Student: The target is TssJ, a lipoprotein of the bacterial type VI secretion system, here from the Bacteroidota/Chlorobiota group.

Its sequence is: MKKNIHYILIFSFLIFFIEGCDEGISPEEEPLVAEAHGIEGTLYFTNWPPADSVIDLRLVAFLNYPPVDIISEVLQGRAKYTDKLPYGVDSINFTLILNPLPADTIRCIAVGQQFGNNIQEDWRLVGVYYTPGDSSFPGRVFIPPDSIVGGINIKVDYKKLPPQP

The starting binder, a 91-residue minibinder, is: DYEELLKEFKKIYKKFQKIWKDPEDDEDVKEILEEILKSIKKLIKRINKALRELASSKSDEENEDYIRRYKLMLLLAEDLEREVEKKLKKQ

Computed backbone of the complex, before any changes:
Amino acid sequence: MKKNIHYILIFSFLIFFIEGCDEGISPEEEPLVAEAHGIEGTLYFTNWPPADSVIDLRLVAFLNYPPVDIISEVLQGRAKYTDKLPYGVDSINFTLILNPLPADTIRCIAVGQQFGNNIQEDWRLVGVYYTPGDSSFPGRVFIPPDSIVGGINIKVDYKKLPPQP
Amino acid sequence: DYEELLKEFKKIYKKFQKIWKDPEDDEDVKEILEEILKSIKKLIKRINKALRELASSKSDEENEDYIRRYKLMLLLAEDLEREVEKKLKKQ
Repeated sequence: MKKNIHYILIFSFLIFFIEGCDEGISPEEEPLVAEAHGIEGTLYFTNWPPADSVIDLRLVAFLNYPPVDIISEVLQGRAKYTDKLPYGVDSINFTLILNPLPADTIRCIAVGQQFGNNIQEDWRLVGVYYTPGDSSFPGRVFIPPDSIVGGINIKVDYKKLPPQP
Repeated sequence: DYEELLKEFKKIYKKFQKIWKDPEDDEDVKEILEEILKSIKKLIKRINKALRELASSKSDEENEDYIRRYKLMLLLAEDLEREVEKKLKKQ
């Protein structure tokens, strides 16, 4: 869990846990702690390439589809990404908080790999989220306000990479 | 602000890319690389200033998002600076 999220949760002792102290003096927690919205799920990995070709690895949520490219979408505030994902694991759970991006439809959720030393150019998608039962187009996910949408599961098979957008 | 710095980075990066797509300008390449190096060093200073100002302002989600985006731009700018310096040593 990211340090900022941890501090927010601790700080938000808040407020509804202390209903016995709901009289008058407790500051009402108006959404001063921004309510979080985002996605969570599990990434499954098979057929890892050599470690030196996986320079960086991130789960990315794109507001646009097709994206111009990963770096450009991030710089322009149209994508968010997780911290660096570990190499060599069979699976990992993730949570991606999209704040301050608006609660809206995410048009593509993918795993991106930096495969070469050019930080600007050397990225590829290695897994894409699909709505269950439909692998013809990246799954779109509507994120309601103040909600973490779960069940965003992606299989990353390095022997069968997705079409690159 | 952030958008102005991003525009400047894109302009510098495009100028760098053009060097390797237009081979007729070999003798001008050193001058262009030196100009790019001056521009990128100035941009790096402006990005660092913006990061310091954001670090001293109150912490909220929007400021944290801009800090992340500035840090990515800084990483890219520093990488470009190193590539330009490397190319200049070969001139």

Where does it sit?

Tutor: Its first and third helices face a site made of the target's helical stretch from I71 to Q76, the following G77 and strand residue K80, and loops carrying N99, P100 and N117 to E121. All structures and binding outcomes here are computed, and none is measured.

Student: What does E61->D do in the binder's third helix?

Tutor: It brings a large predicted loss. E61 rests against the target's N99, but with aspartate there is no reliable pose to inspect. Holding the charge closer to the backbone may suit this spot badly, though contacts cannot confirm that.

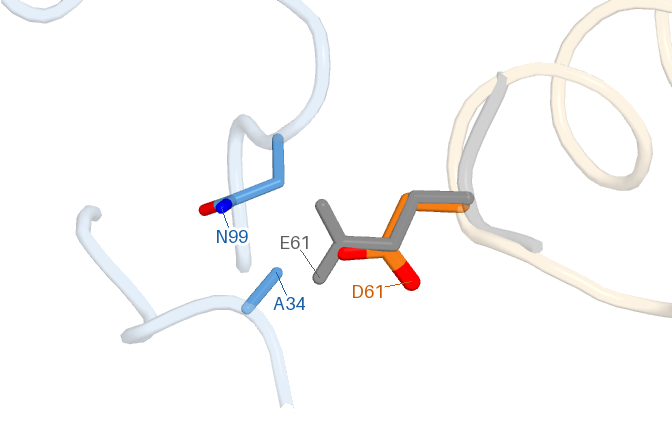
E61->D near the target's A34 and N99, with the variant overlaid on the earlier pose, the old side chain gray, the new one orange and target residues blue. Only one of the repeated predictions is pictured each time, with dashes for its possible hydrogen bonds; some don't hold up in repeat predictions, and the text doesn't count them.

Student: And K10->F, in the first helix?

Tutor: The modelled interface improves. Lysine only grazes the target's Q76, whereas phenylalanine lies against both L75 and Q76, and the binder's L6 also reaches Q76. An uncharged side chain probably suits this partly greasy patch better. This becomes the parent sequence.

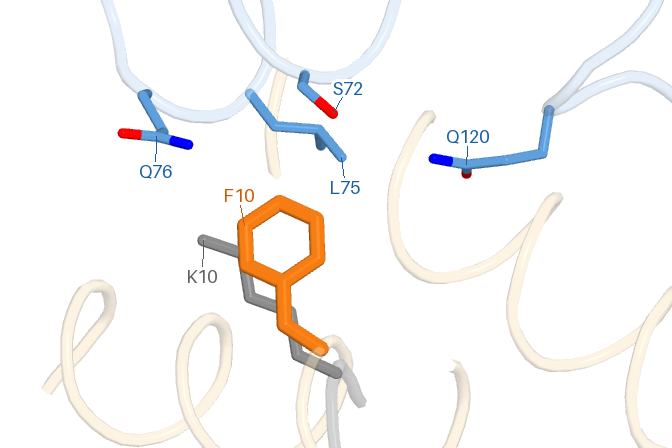
K10->F with the target's S72, L75, Q76 and Q120.

Student: What about F9->Y/K58->P/R68->A?

Tutor: That candidate is a better predicted binder and becomes the parent sequence. Tyrosine's hydroxyl turns a glancing contact with the target's Q120 into a hydrogen bond. Alanine removes a positive charge near the target's positive K80, while loop position 58 makes no lasting contact either way. The binder's Y13 gains packing on E121, and F10 loses it on Q76. Both the new bond and reduced repulsion could help, but no single substitution can take the credit.

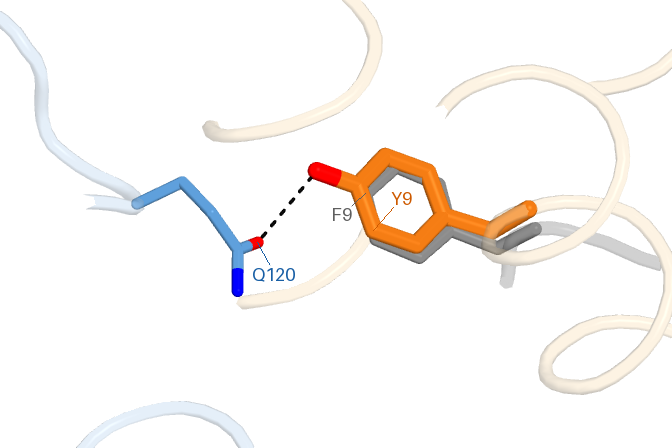
F9->Y with the target's Q120.

Student: How does E83->L fare, further along the third helix?

Tutor: Predicted binding is about the same. Neither side chain touches the target steadily, so leucine has nothing to bury against it. The parent sequence stays.

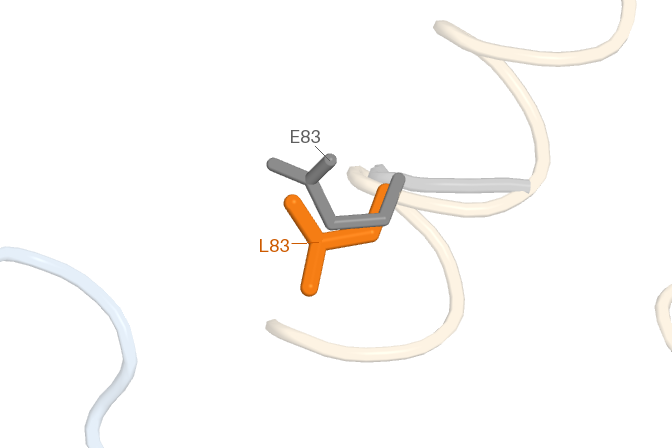
E83->L, with no target residue close enough to draw.

Student: What happens with F10->Q?

Tutor: The modelled interface holds level, and we keep F10. Its ring packs on the target's S72 and L75, while glutamine merely brushes Q76. Since that packing seems dispensable, the earlier gain may owe something to removing lysine.

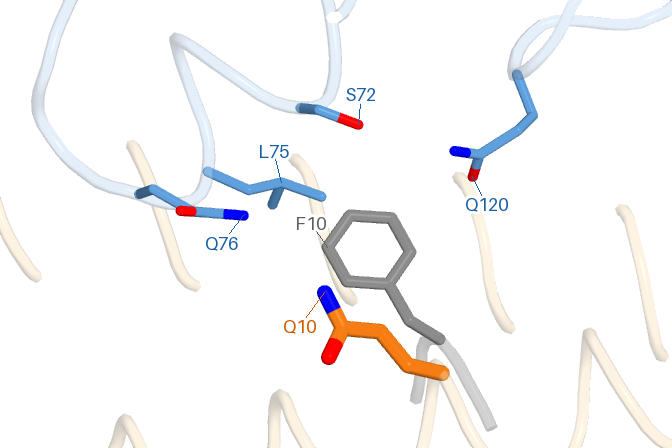
F10->Q with the target's S72, L75, Q76 and Q120.

Student: And D65->S, in the third helix?

Tutor: A predicted loss, so D65 stays. Aspartate forms a salt bridge with the target's K80 and packs on P100. Serine keeps only the P100 contact, apparently offering nothing in exchange for the charge pair.

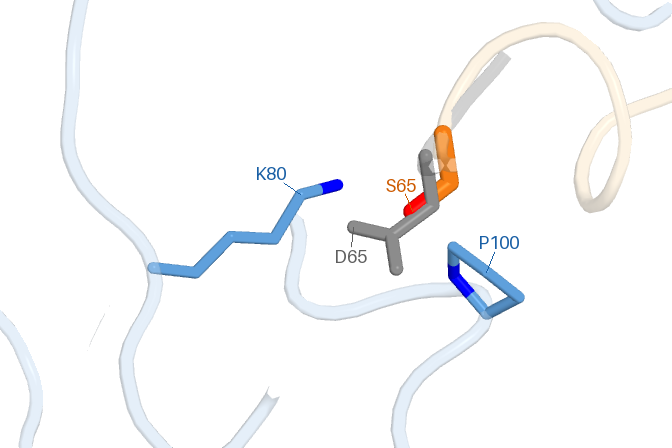
D65->S with the target's K80 and P100.

Student: What does R69->M do, one turn along?

Tutor: The modelled interface deteriorates sharply. Arginine donates a hydrogen bond to the backbone of the target's L75 and lies against G77. Methionine, uncharged and unable to donate that bond, just skims V74, L75 and G77. The parent sequence keeps arginine.

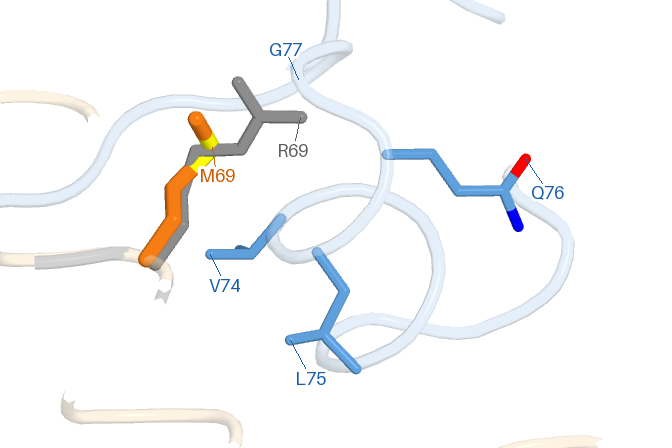
R69->M with the target's V74, L75, Q76 and G77.

Student: How about D65->Y?

Tutor: There is no real predicted change. The salt bridge goes, but tyrosine packs on the target's K80, P100 and L101, and the binder's F10 regains Q76. Broader packing plausibly compensates in a way serine cannot. We retain D65.

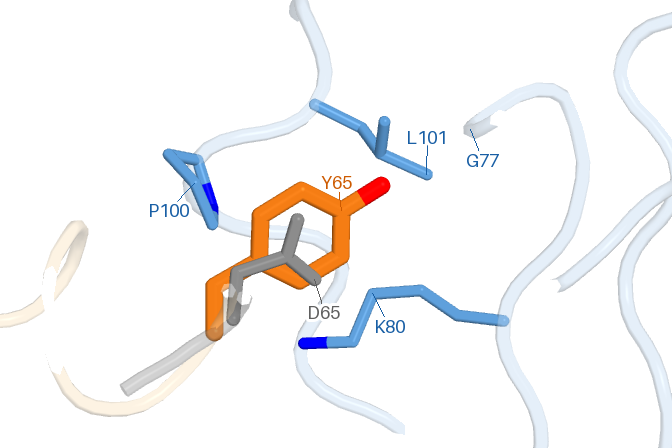
D65->Y with the target's G77, K80, P100 and L101.

Student: And E61->N?

Tutor: It is an equally good predicted binder, and E61 remains. Asparagine trades packing on the target's N99 for faint contact with N99 and P100. It is about as short as aspartate, so length alone cannot explain that earlier loss. A negative charge on a short side chain is the likelier problem.

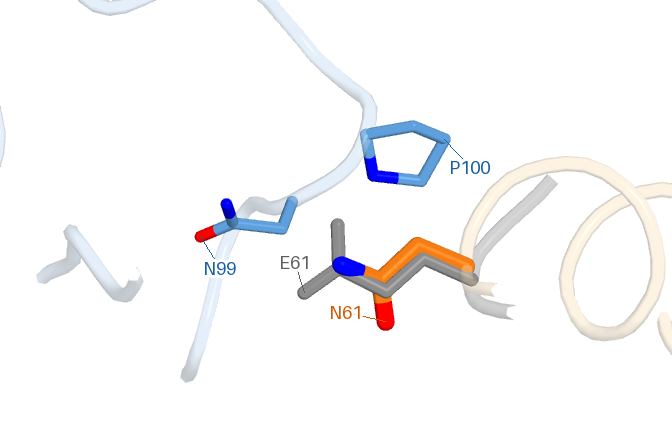
E61->N with the target's N99 and P100.

Student: What comes of Y9->H?

Tutor: This candidate is a poorer predicted binder, so Y9 stays. Histidine hardly reaches the target's Q120, losing the hydrogen bond, and the binder's L76 loses its packing on the target's L75. Tyrosine's longer reach seems useful.

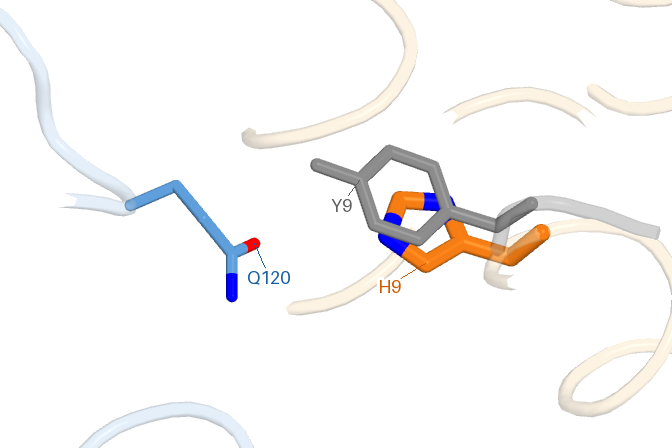
Y9->H with the target's Q120.

Student: What about F10->H/E61->Q/D65->A?

Tutor: The predicted loss is large, and none is kept. Histidine gives up the target's S72 and L75 for a slight touch on Q120. Glutamine packs on N99 and P100, while alanine retains P100 but loses the K80 salt bridge. The binder's Y13 also stops packing on E121. Alanine resembles serine in leaving the bridge uncompensated, but the blame cannot be divided.

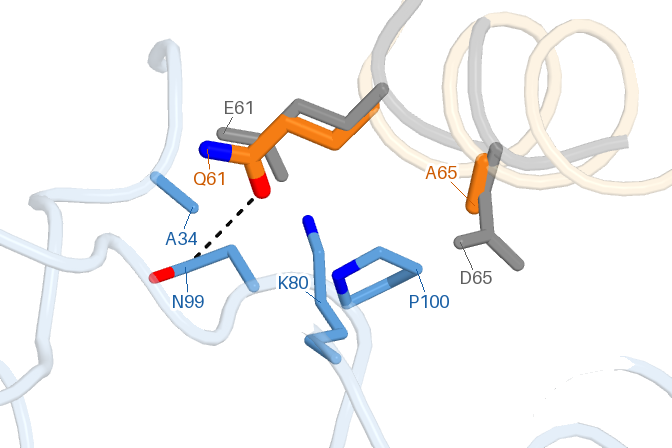
E61->Q/D65->A with the target's A34, K80, N99 and P100.

Student: And L6->F/E61->D/R69->N?

Tutor: The modelled interface deteriorates greatly, leaving the parent sequence unchanged. Position 6, in the first helix, shifts from the target's L75 to Q76. Aspartate only grazes N99 and P100, and asparagine loses the backbone hydrogen bond and G77 packing. The binder's L76 also leaves the target's L75. E61->D alone brings a large predicted loss, so this says little about the other two.

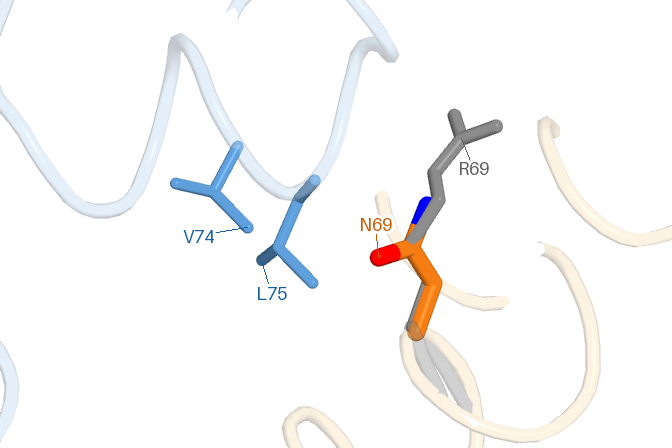
R69->N with the target's V74 and L75, the old binder overlaid on the new pose.

Student: How does L6->F/F10->L/R69->Q fare?

Tutor: It is a far poorer predicted binder and is set aside. In the parent sequence, all three positions touch the target's L75. The candidate has no dependable pose, so contacts cannot show which substitution matters.

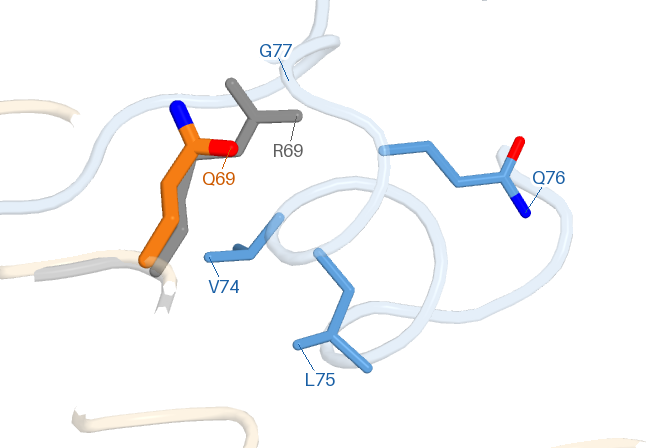
R69->Q with the target's V74, L75, Q76 and G77, the variant overlaid on the earlier pose.

Student: And R69->Q alone?

Tutor: A large predicted loss, which could account for the preceding result. Glutamine keeps the hydrogen bond to the backbone of the target's L75, but G77 packing disappears, and the binder's D65 loses P100. That bond alone appears insufficient. Arginine, which we keep, probably also contributes reach and positive charge, since backbone carbonyls at the end of a helix welcome a cation.

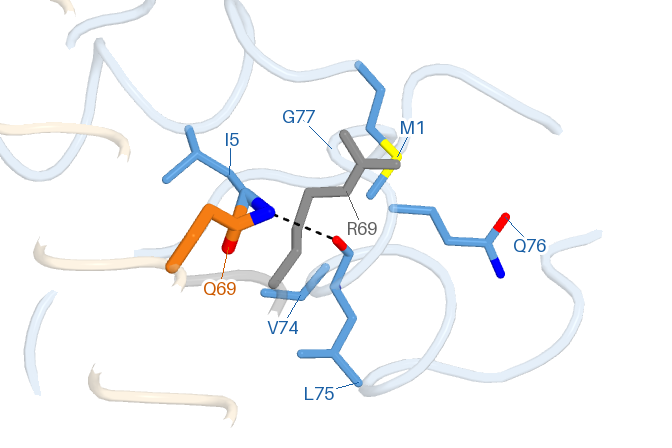
R69->Q with target residues including V74, L75, Q76 and G77.

Student: What does D79->E do, in the third helix?

Tutor: Predicted binding hardly moves, and D79 stays. Aspartate packs on the target's I119, whereas the longer glutamate only brushes N117, and the binder's L76 loses I71. The contacts do not explain why this costs so little.

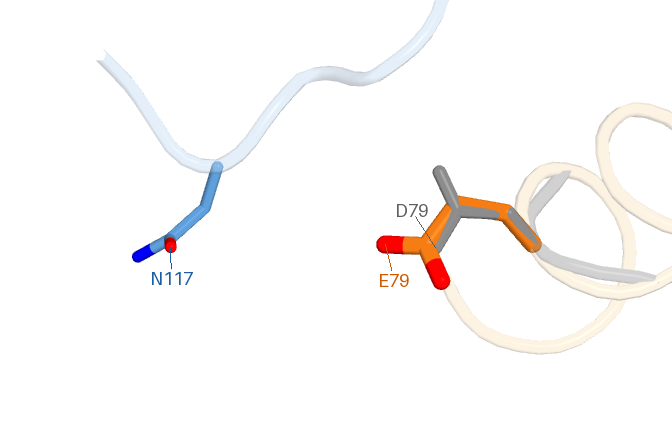
D79->E with the target's N117, the old binder overlaid on the new pose.

Student: And L76->V, in the same helix?

Tutor: The modelled interface improves, and this becomes the parent sequence. Leucine touches the target's I71, L75, I119 and Q120, and valine only I119. However, the binder's F10 regains Q76, and D79 gains a hydrogen bond to the backbone of I119. The smaller side chain may let its neighbours settle more closely.

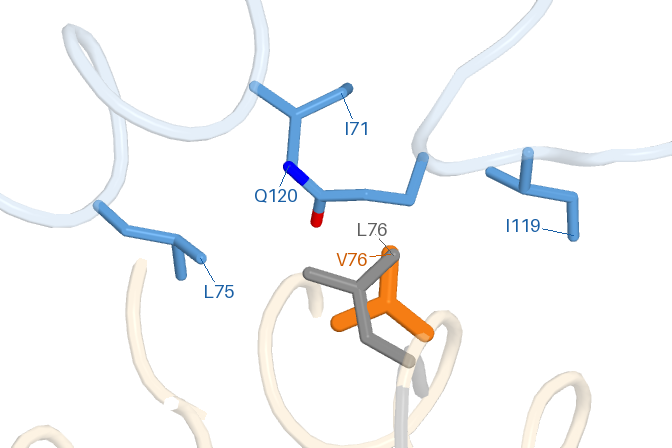
L76->V with the target's I71, L75, I119 and Q120.

Student: Which design is best overall?

Tutor: That last one, carrying F9->Y/K10->F/K58->P/R68->A/L76->V. It is a far better predicted binder than the start, with a confidently modelled interface.

Its sequence is: DYEELLKEYFKIYKKFQKIWKDPEDDEDVKEILEEILKSIKKLIKRINKALRELASSPSDEENEDYIARYKLMLLVAEDLEREVEKKLKKQ

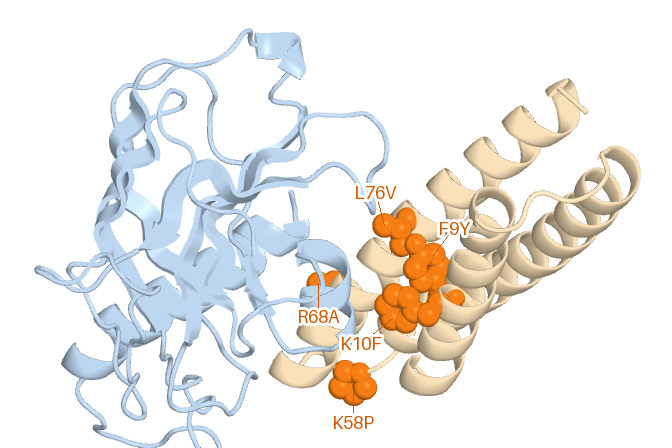
The final complex, with the target pale blue, the binder pale orange and side chains that differ from the start as orange spheres.

Student: So what does this target want from a binder?

Tutor: The predictions favor nonpolar packing bordered by polar anchors. The binder's L6 and L72 cover the target's L75, whose backbone hydrogen-bonds to Y2 and R69. The binder's L75, V76 and D79 meet I119, while Y9, Y13 and Q17 hydrogen-bond to Q120 and E121. Several of these are never varied, so their role rests on the structure alone.

Among tested binder positions, the models prefer arginine at 69, tyrosine at 9 and valine over leucine at 76. Position 65 takes aspartate to pair with the target's K80, or tyrosine to pack on it. Position 61 accepts glutamate or asparagine, and 10 accepts phenylalanine or glutamine. They disfavor aspartate at 61, serine at 65, histidine at 9, lysine at 10, methionine or glutamine at 69 and, less certainly, a positive charge at 68 beside the target's K80.